# Tuning a minibinder against a bacterial bacilliredoxin

The binder covers an exposed β-strand of a bacterial BrxA/BrxB family bacilliredoxin, together with the helices and loops beside it. This surface offers backbone groups for strand pairing and hydrophobic side chains bordered by charged ones.

Target sequence: MKNMIENGSSVIMVNSVCGCAAANARPGVISSLNNEKTPNNLFTVFAGVDREATDSARELMFPFPPSSPCIALFKDGELVHMLERHHIEGRDASLISENLKQAYDEFC

Starting minibinder, 80 residues: DMEFIREEKLEEEGNLVAYLRAERDKEDKEYKVWSVQFYRKGKKTPILREILKGKFDPEEAEKFLREEAPKIFKELLPIQ

Co-folded model of the target and the binder:
Amino acid sequence: MKNMIENGSSVIMVNSVCGCAAANARPGVISSLNNEKTPNNLFTVFAGVDREATDSARELMFPFPPSSPCIALFKDGELVHMLERHHIEGRDASLISENLKQAYDEFC
Amino acid sequence: DMEFIREEKLEEEGNLVAYLRAERDKEDKEYKVWSVQFYRKGKKTPILREILKGKFDPEEAEKFLREEAPKIFKELLPIQ
């Protein structure tokens, strides 16, 4: 995954197959694309289904501990914004979306 | 490193199209990448890629991706 995010802006979303905490993560990320500035690339991986892709994504998110769901924004391979499970769980997709749009406006 | 196996159009509506893409490592044929890629027509970069990579059963991976792809497609339609 490192080569895939090396240039430009990229979002990686680690989905969770367990628990309803992830229910709003993907809709929030997708609705955040309704913004003037957006990332160049968007990737999703599933924790618990695809351990190797998930581990690869989490290595790029150092020093943050493993979290699912999580949403990470990269600019030119550097992590610049991170939503961990506690930023996502219990939140409406619109709140997640607005958080991401503000990050896009700053870093994209 | 990776060799192409197959690409299949899963769904198309308006300006949005989804493709299933399958690749595997040339040296370790158990190491695979299955993905669904969502494009606006005429664009070279997909809007979103859902990726499974590693050592998995291809039939189970395709079942999972085919179940998820319509959900993602529906979520992407209003964004156009």
């Amino acid at each position: 995954m490192k080569n895939m995010i090396e240039n430009g802006s990229s979002v990686i979303m680690v989905n969770s197959v367990c628990g309803c905490a992830a229910a709003n993560a993907r809709p929030g990320v997708i609705s955040s694309l309704n913004n003037e500035k957006t990332p160049n690339n968007l990737f999703t991986v599933f924790a618990g289904v695809d351990r190797e892709a998930t581990d690869s994504a989490r290595e790029l998110m150092f020093p943050f501990p493993p979290s699912s769901p999580c949403i990470a924004l990269f600019k030119d391979g550097e992590l610049v914004h991170m939503l961990e499970r506690h930023h996502i769980e219990g939140r409406d997709a619109s709140l997640i979306s607005e958080n991401l749009k503000q990050a896009y406006d700053e870093f994209c | 490193d990776m060799e192409f196996i197959r690409e299949e159009k899963l769904e198309e509506e308006g300006n949005l199209v989804a493709y299933l893409r399958a690749e595997r490592d040339k040296e370790d044929k158990e190491y695979k990448v299955w993905s669904v890629q969502f494009y606006r027509k005429g664009k070279k970069t997909p809007i979103l890629r859902e990726i499974l990579k590693g050592k998995f059963d291809p039939e189970e991976a395709e079942k999972f991706l085919r179940e998820e792809a319509p959900k993602i497609f529906k979520e992407l339609l209003p964004i156009q």

At the start, binder strand 4 pairs with target L42 and T44, while binder helix 1 lies across target R26, I30, F46 and V49. All structures and effects on binding are computed predictions, presumably reasonable but not measured. Each design is made from, and compared with, the best one so far, called the reference.

## 1. R49L+L76F

Binder R49, in strand 4, pairs its backbone with target L42 and T44 and rests against F43. Binder L76, in helix 1, touches target I30. Together the mutations are predicted to be very damaging, and both are dropped. No reliable bound arrangement emerges, so contacts cannot show which is responsible.

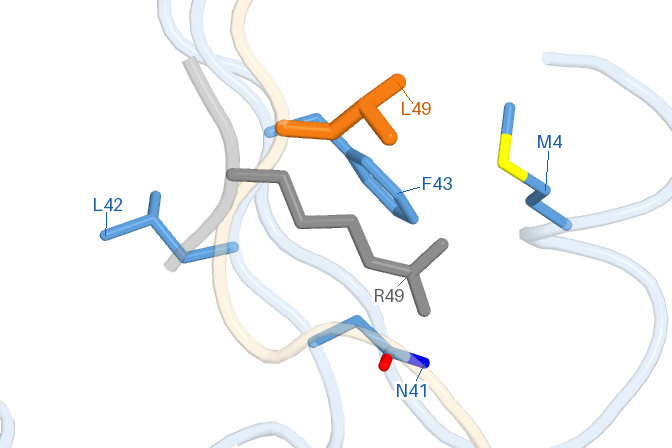
R49L beside target M4, N41, L42 and F43, with the old side chain gray, the new one orange and target residues blue. These views use one predicted model apiece and draw its polar contacts as dashes; a bond that most other predictions lack is treated as absent in the text.

## 2. I47M+I79E

Binder I47, in strand 4, grazes target L33 and L42, while the binder's loop residue I79 sits against target I30, L33 and N34. This design is inferior by the score and is set aside. Its placement is uncertain. A charge on a largely hydrophobic patch may be costly, though I79E is not tested alone.

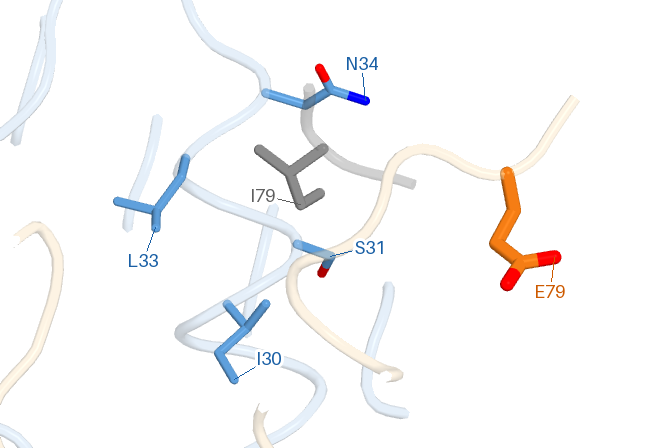
I79E, laid onto the reference's pose, near target I30, S31, L33 and N34.

## 3. R49H

This mutation replaces only the binder arginine that lies over target F43 in the paired strand. It is predicted to diminish binding, so the reference stands. The complex cannot be modelled with confidence; perhaps a short, rigid ring fits here less well than a flexible chain.

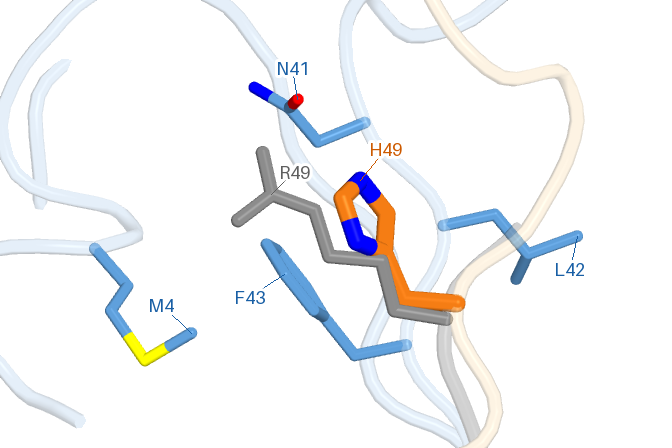
R49H with target M4, N41, L42 and F43.

## 4. Y31F

Binder Y31, in a loop, only brushes target E52. Removing its hydroxyl is predicted to be tolerated, with no clear gain, and tyrosine stays. F31 keeps the marginal contact, and binder R49 gains a hydrogen bond to target N41. The hydroxyl seems to contribute little in this reference.

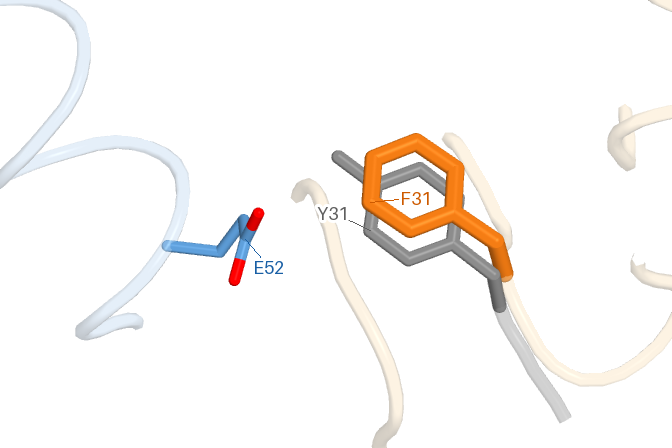
Y31F next to target E52.

## 5. R49M

Methionine replaces binder R49, which pairs with target L42 and T44 and covers F43. The design is about level by the score and is not adopted. M49 preserves those contacts, suggesting that the positive charge is dispensable. Elsewhere, binder E50 reaches target T44, while binder I51 and I79 lose touch with target M4 and N34, respectively.

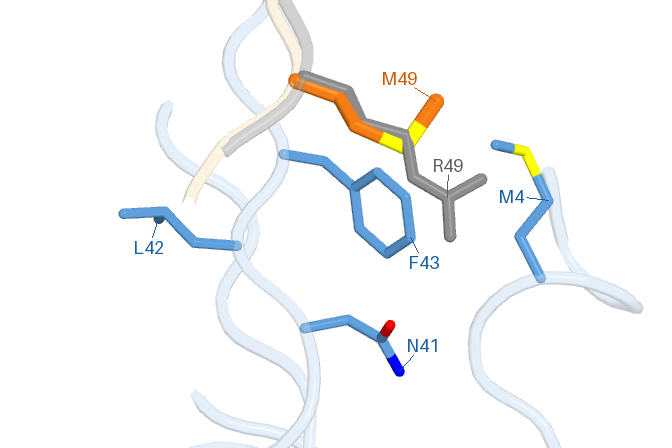
R49M among target M4, N41, L42 and F43.

## 6. I72D

Binder I72, in helix 1, leans on target R26. Aspartate here is predicted to boost binding, and this design becomes the reference. D72 still touches R26 and adds a salt bridge, probably a better match for arginine than hydrophobic contact alone.

The surroundings shift too: binder E75 loses its own bridge to target R26, and binder K71 brings a like charge near that arginine. Binder R49 gains a hydrogen bond to target N41, and binder L48 leaves target I30 and T44.

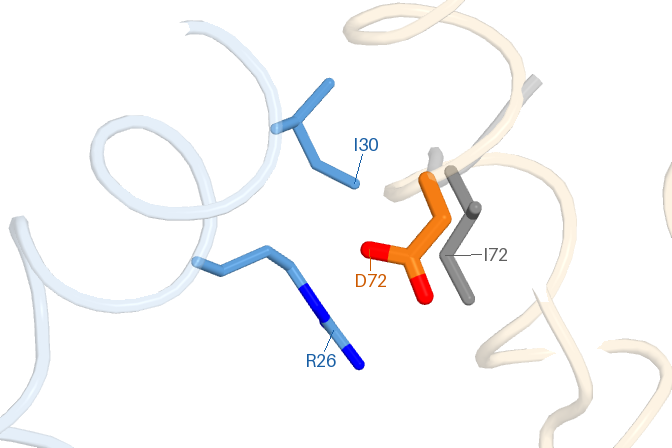
I72D beside target R26 and I30.

## 7. L48V+E75V

Binder L48, in strand 4, contacts target L42, and binder E75, in helix 1, contacts target I30. The double mutant is far inferior by the score and is discarded. There is no dependable complex to inspect. Valine has a shorter reach and is less suited to helices, so either mutation could contribute.

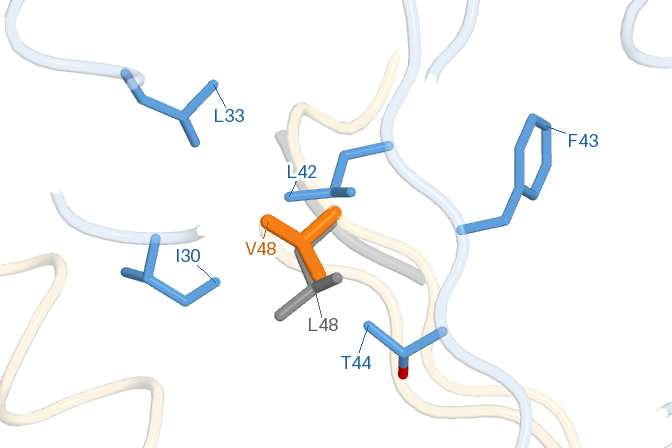
L48V with target I30, L33, L42, F43 and T44.

## 8. E50V+D72Q

Binder E50, in strand 4, lies against target F46, while binder D72 forms the salt bridge to target R26. Changing both is predicted to diminish binding sharply, leaving the reference in place. The binder's position becomes uncertain. Neutral glutamine cannot keep the salt bridge, a plausible cost, but the valine may also matter.

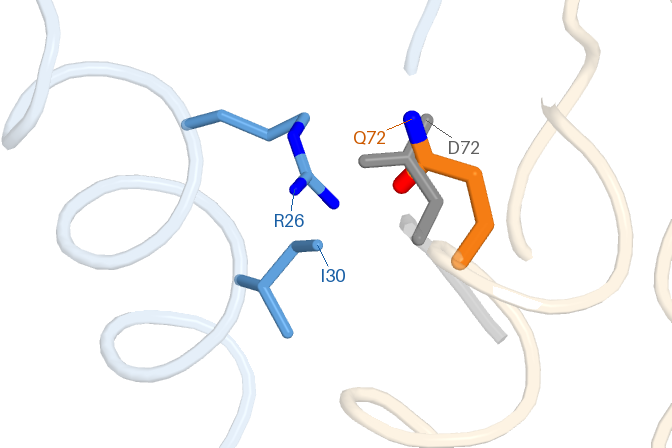
D72Q near target R26 and I30.

## 9. K53R

Binder K53, in strand 4, makes a backbone hydrogen bond to target D50, touches A53 and hydrogen-bonds to S56. Arginine is predicted to be damaging and is not kept. It retains the target D50 and A53 contacts but loses the bond to S56. Its broader tip may fit poorly, although the contacts do not settle the cause.

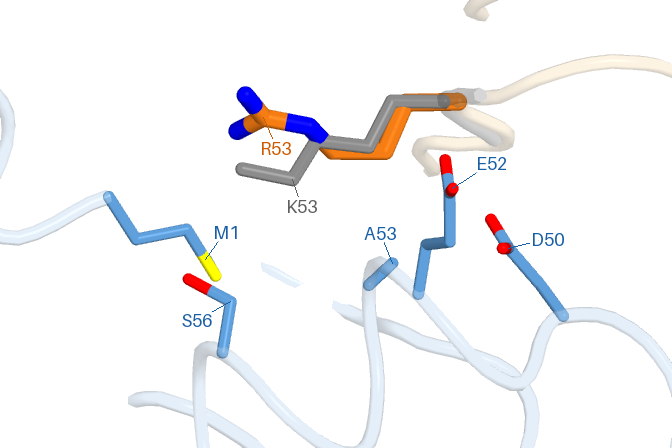
K53R among target M1, D50, E52, A53 and S56.

## 10. R49Q+K53M

Besides their backbone bonds and packing, binder R49 and K53 hydrogen-bond to target N41 and S56, respectively. Replacing both gives a design that is superior by the score, and both mutations carry forward.

The bonds to target N41 and S56 disappear, but the backbone bonds and packing persist, and binder M53 adds contact with target M1. Extra hydrophobic contact, or less positive charge, might explain the gain; neither mutation can be credited separately.

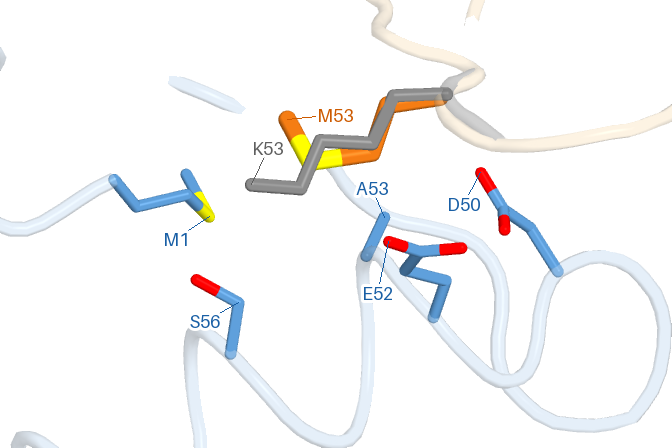
K53M among target M1, D50, E52, A53 and S56.

## 11. L48F

Binder L48 rests on target L42 along the paired strand. Phenylalanine is predicted to be strongly damaging, so leucine remains. F48 touches both target I30 and L42, while binder K71 stops packing against target R26. These changes do not readily explain so large a loss, though the ring may be too bulky for the space.

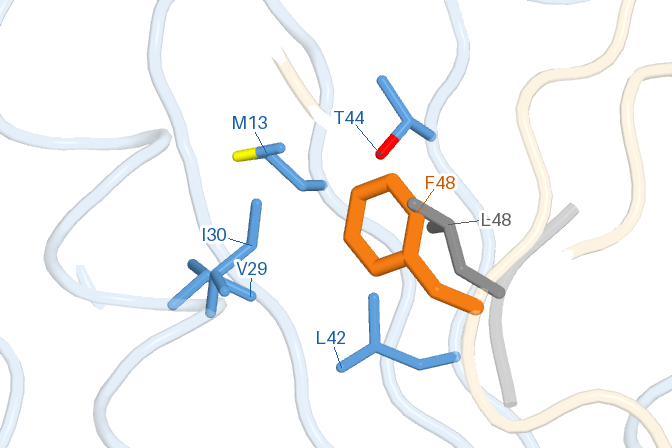
L48F with target M13, V29, I30, L42 and T44.

## 12. E50L

Binder E50 holds a charged side chain against target F46. Leucine is predicted to be advantageous and joins the reference. L50 contacts both target T44 and F46, and a nonpolar side chain probably avoids the cost of partly burying a carboxylate.

Binder E68 also gains a backbone hydrogen bond to target R26. Binder D72 loses its packing against target R26 and I30, and binder I79 leaves target L33.

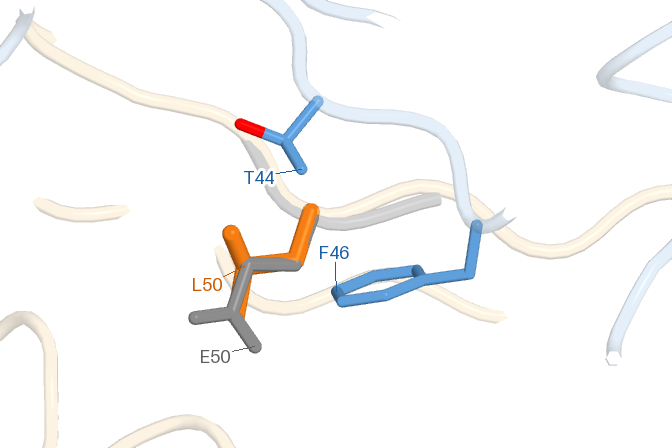
E50L against target T44 and F46.

## 13. F56H

Binder F56 sits in a loop and has no consistent contact with the target. With histidine there, the design is superior by the score and becomes the reference. H56 touches and hydrogen-bonds to target D50, and binder Y31 gains a hydrogen bond to target E52. The likely benefit is a donor for this acidic edge, which the phenylalanine ring cannot supply.

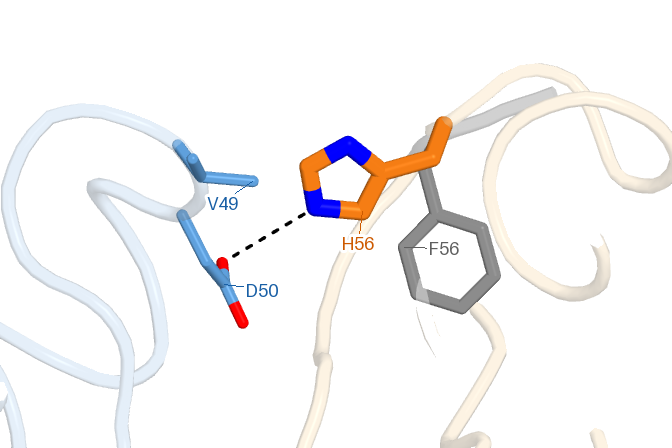
F56H beside target V49 and D50.

## 14. F64W+K71H

In binder helix 1, F64 nestles against target V17, F46 and V49, while binder K71 touches target R26 despite their like charges. The pair is predicted to diminish binding greatly, and neither mutation is retained.

Binder W64 loses target V17, binder H71 makes no lasting contact, and binder Y31 loses its hold on target E52. The larger indole may displace the binder, but its effect cannot be separated from that of K71H.

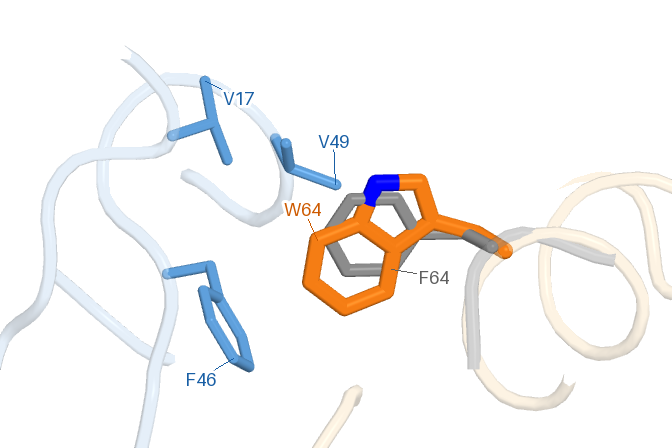
F64W with target V17, F46 and V49.

## 15. L52P

Binder L52 contacts target D50 from within strand 4. The proline variant is far inferior by the score, and the reference is unchanged. No trustworthy binding mode is found. Proline lacks an amide hydrogen and constrains the backbone, so it probably distorts the pairing strand.

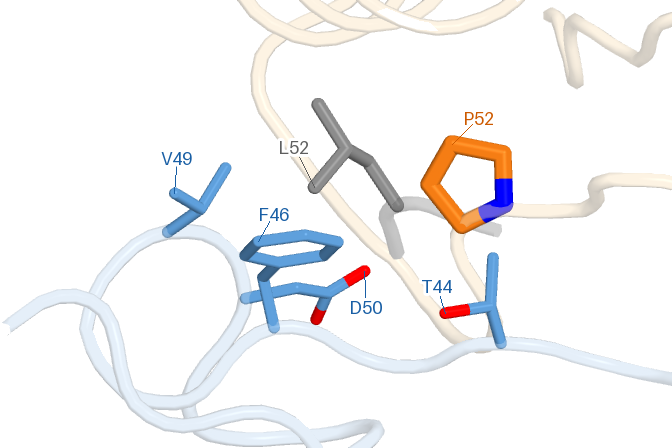
L52P near target T44, F46, V49 and D50.

## 16. I47V

Binder I47 makes only glancing contact with target L33 and L42. Shortening it is predicted to be tolerated without clear benefit, so isoleucine stays. Valine touches the same residues just as lightly, consistent with a peripheral position.

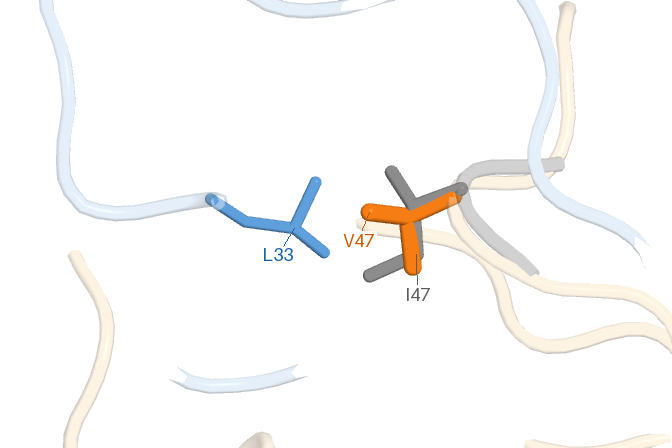
I47V next to target L33.

## The best design and what the target wants

The best design is design 13, carrying R49Q+E50L+K53M+F56H+I72D. It is far superior to the start by the score, and its interface is predicted with confidence.

Final sequence: DMEFIREEKLEEEGNLVAYLRAERDKEDKEYKVWSVQFYRKGKKTPILQLILMGKHDPEEAEKFLREEAPKDFKELLPIQ

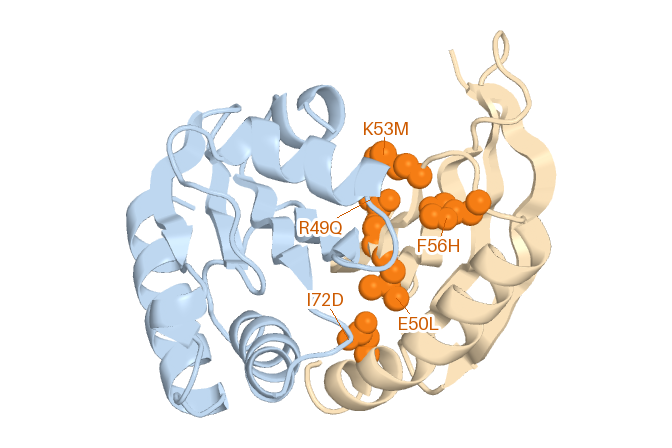
The whole final complex, with the target pale blue, the binder pale orange and side chains that differ from the start as orange spheres.

The predictions favor a regular binder strand whose positions 49 and 51 pair with the target backbone at L42 and T44. Its side chains are mostly nonpolar and moderate in size: binder L48 on target L42, L50 on target T44 and F46, and I51 on target M4 and F43. Binder position 49 accepts flexible chains such as arginine, methionine or glutamine, the last favored in combination with methionine at 53.

Beside the strand, the favored design covers target V17, F46 and V49 with binder F64, and target I30 with binder E75, L76 and I79. The charged edges take complementary partners: acidic residues at binder 68 and 72 for target R26, and hydrogen-bond donors at binder 56 and 31 for target D50 and E52.

The predictions argue against proline at binder 52, phenylalanine at 48, histidine at 49 and arginine at 53. Larger side chains at 64 or 76, a charge at 79 and loss of the acid at 72 also warrant caution, although that evidence comes only from paired mutations.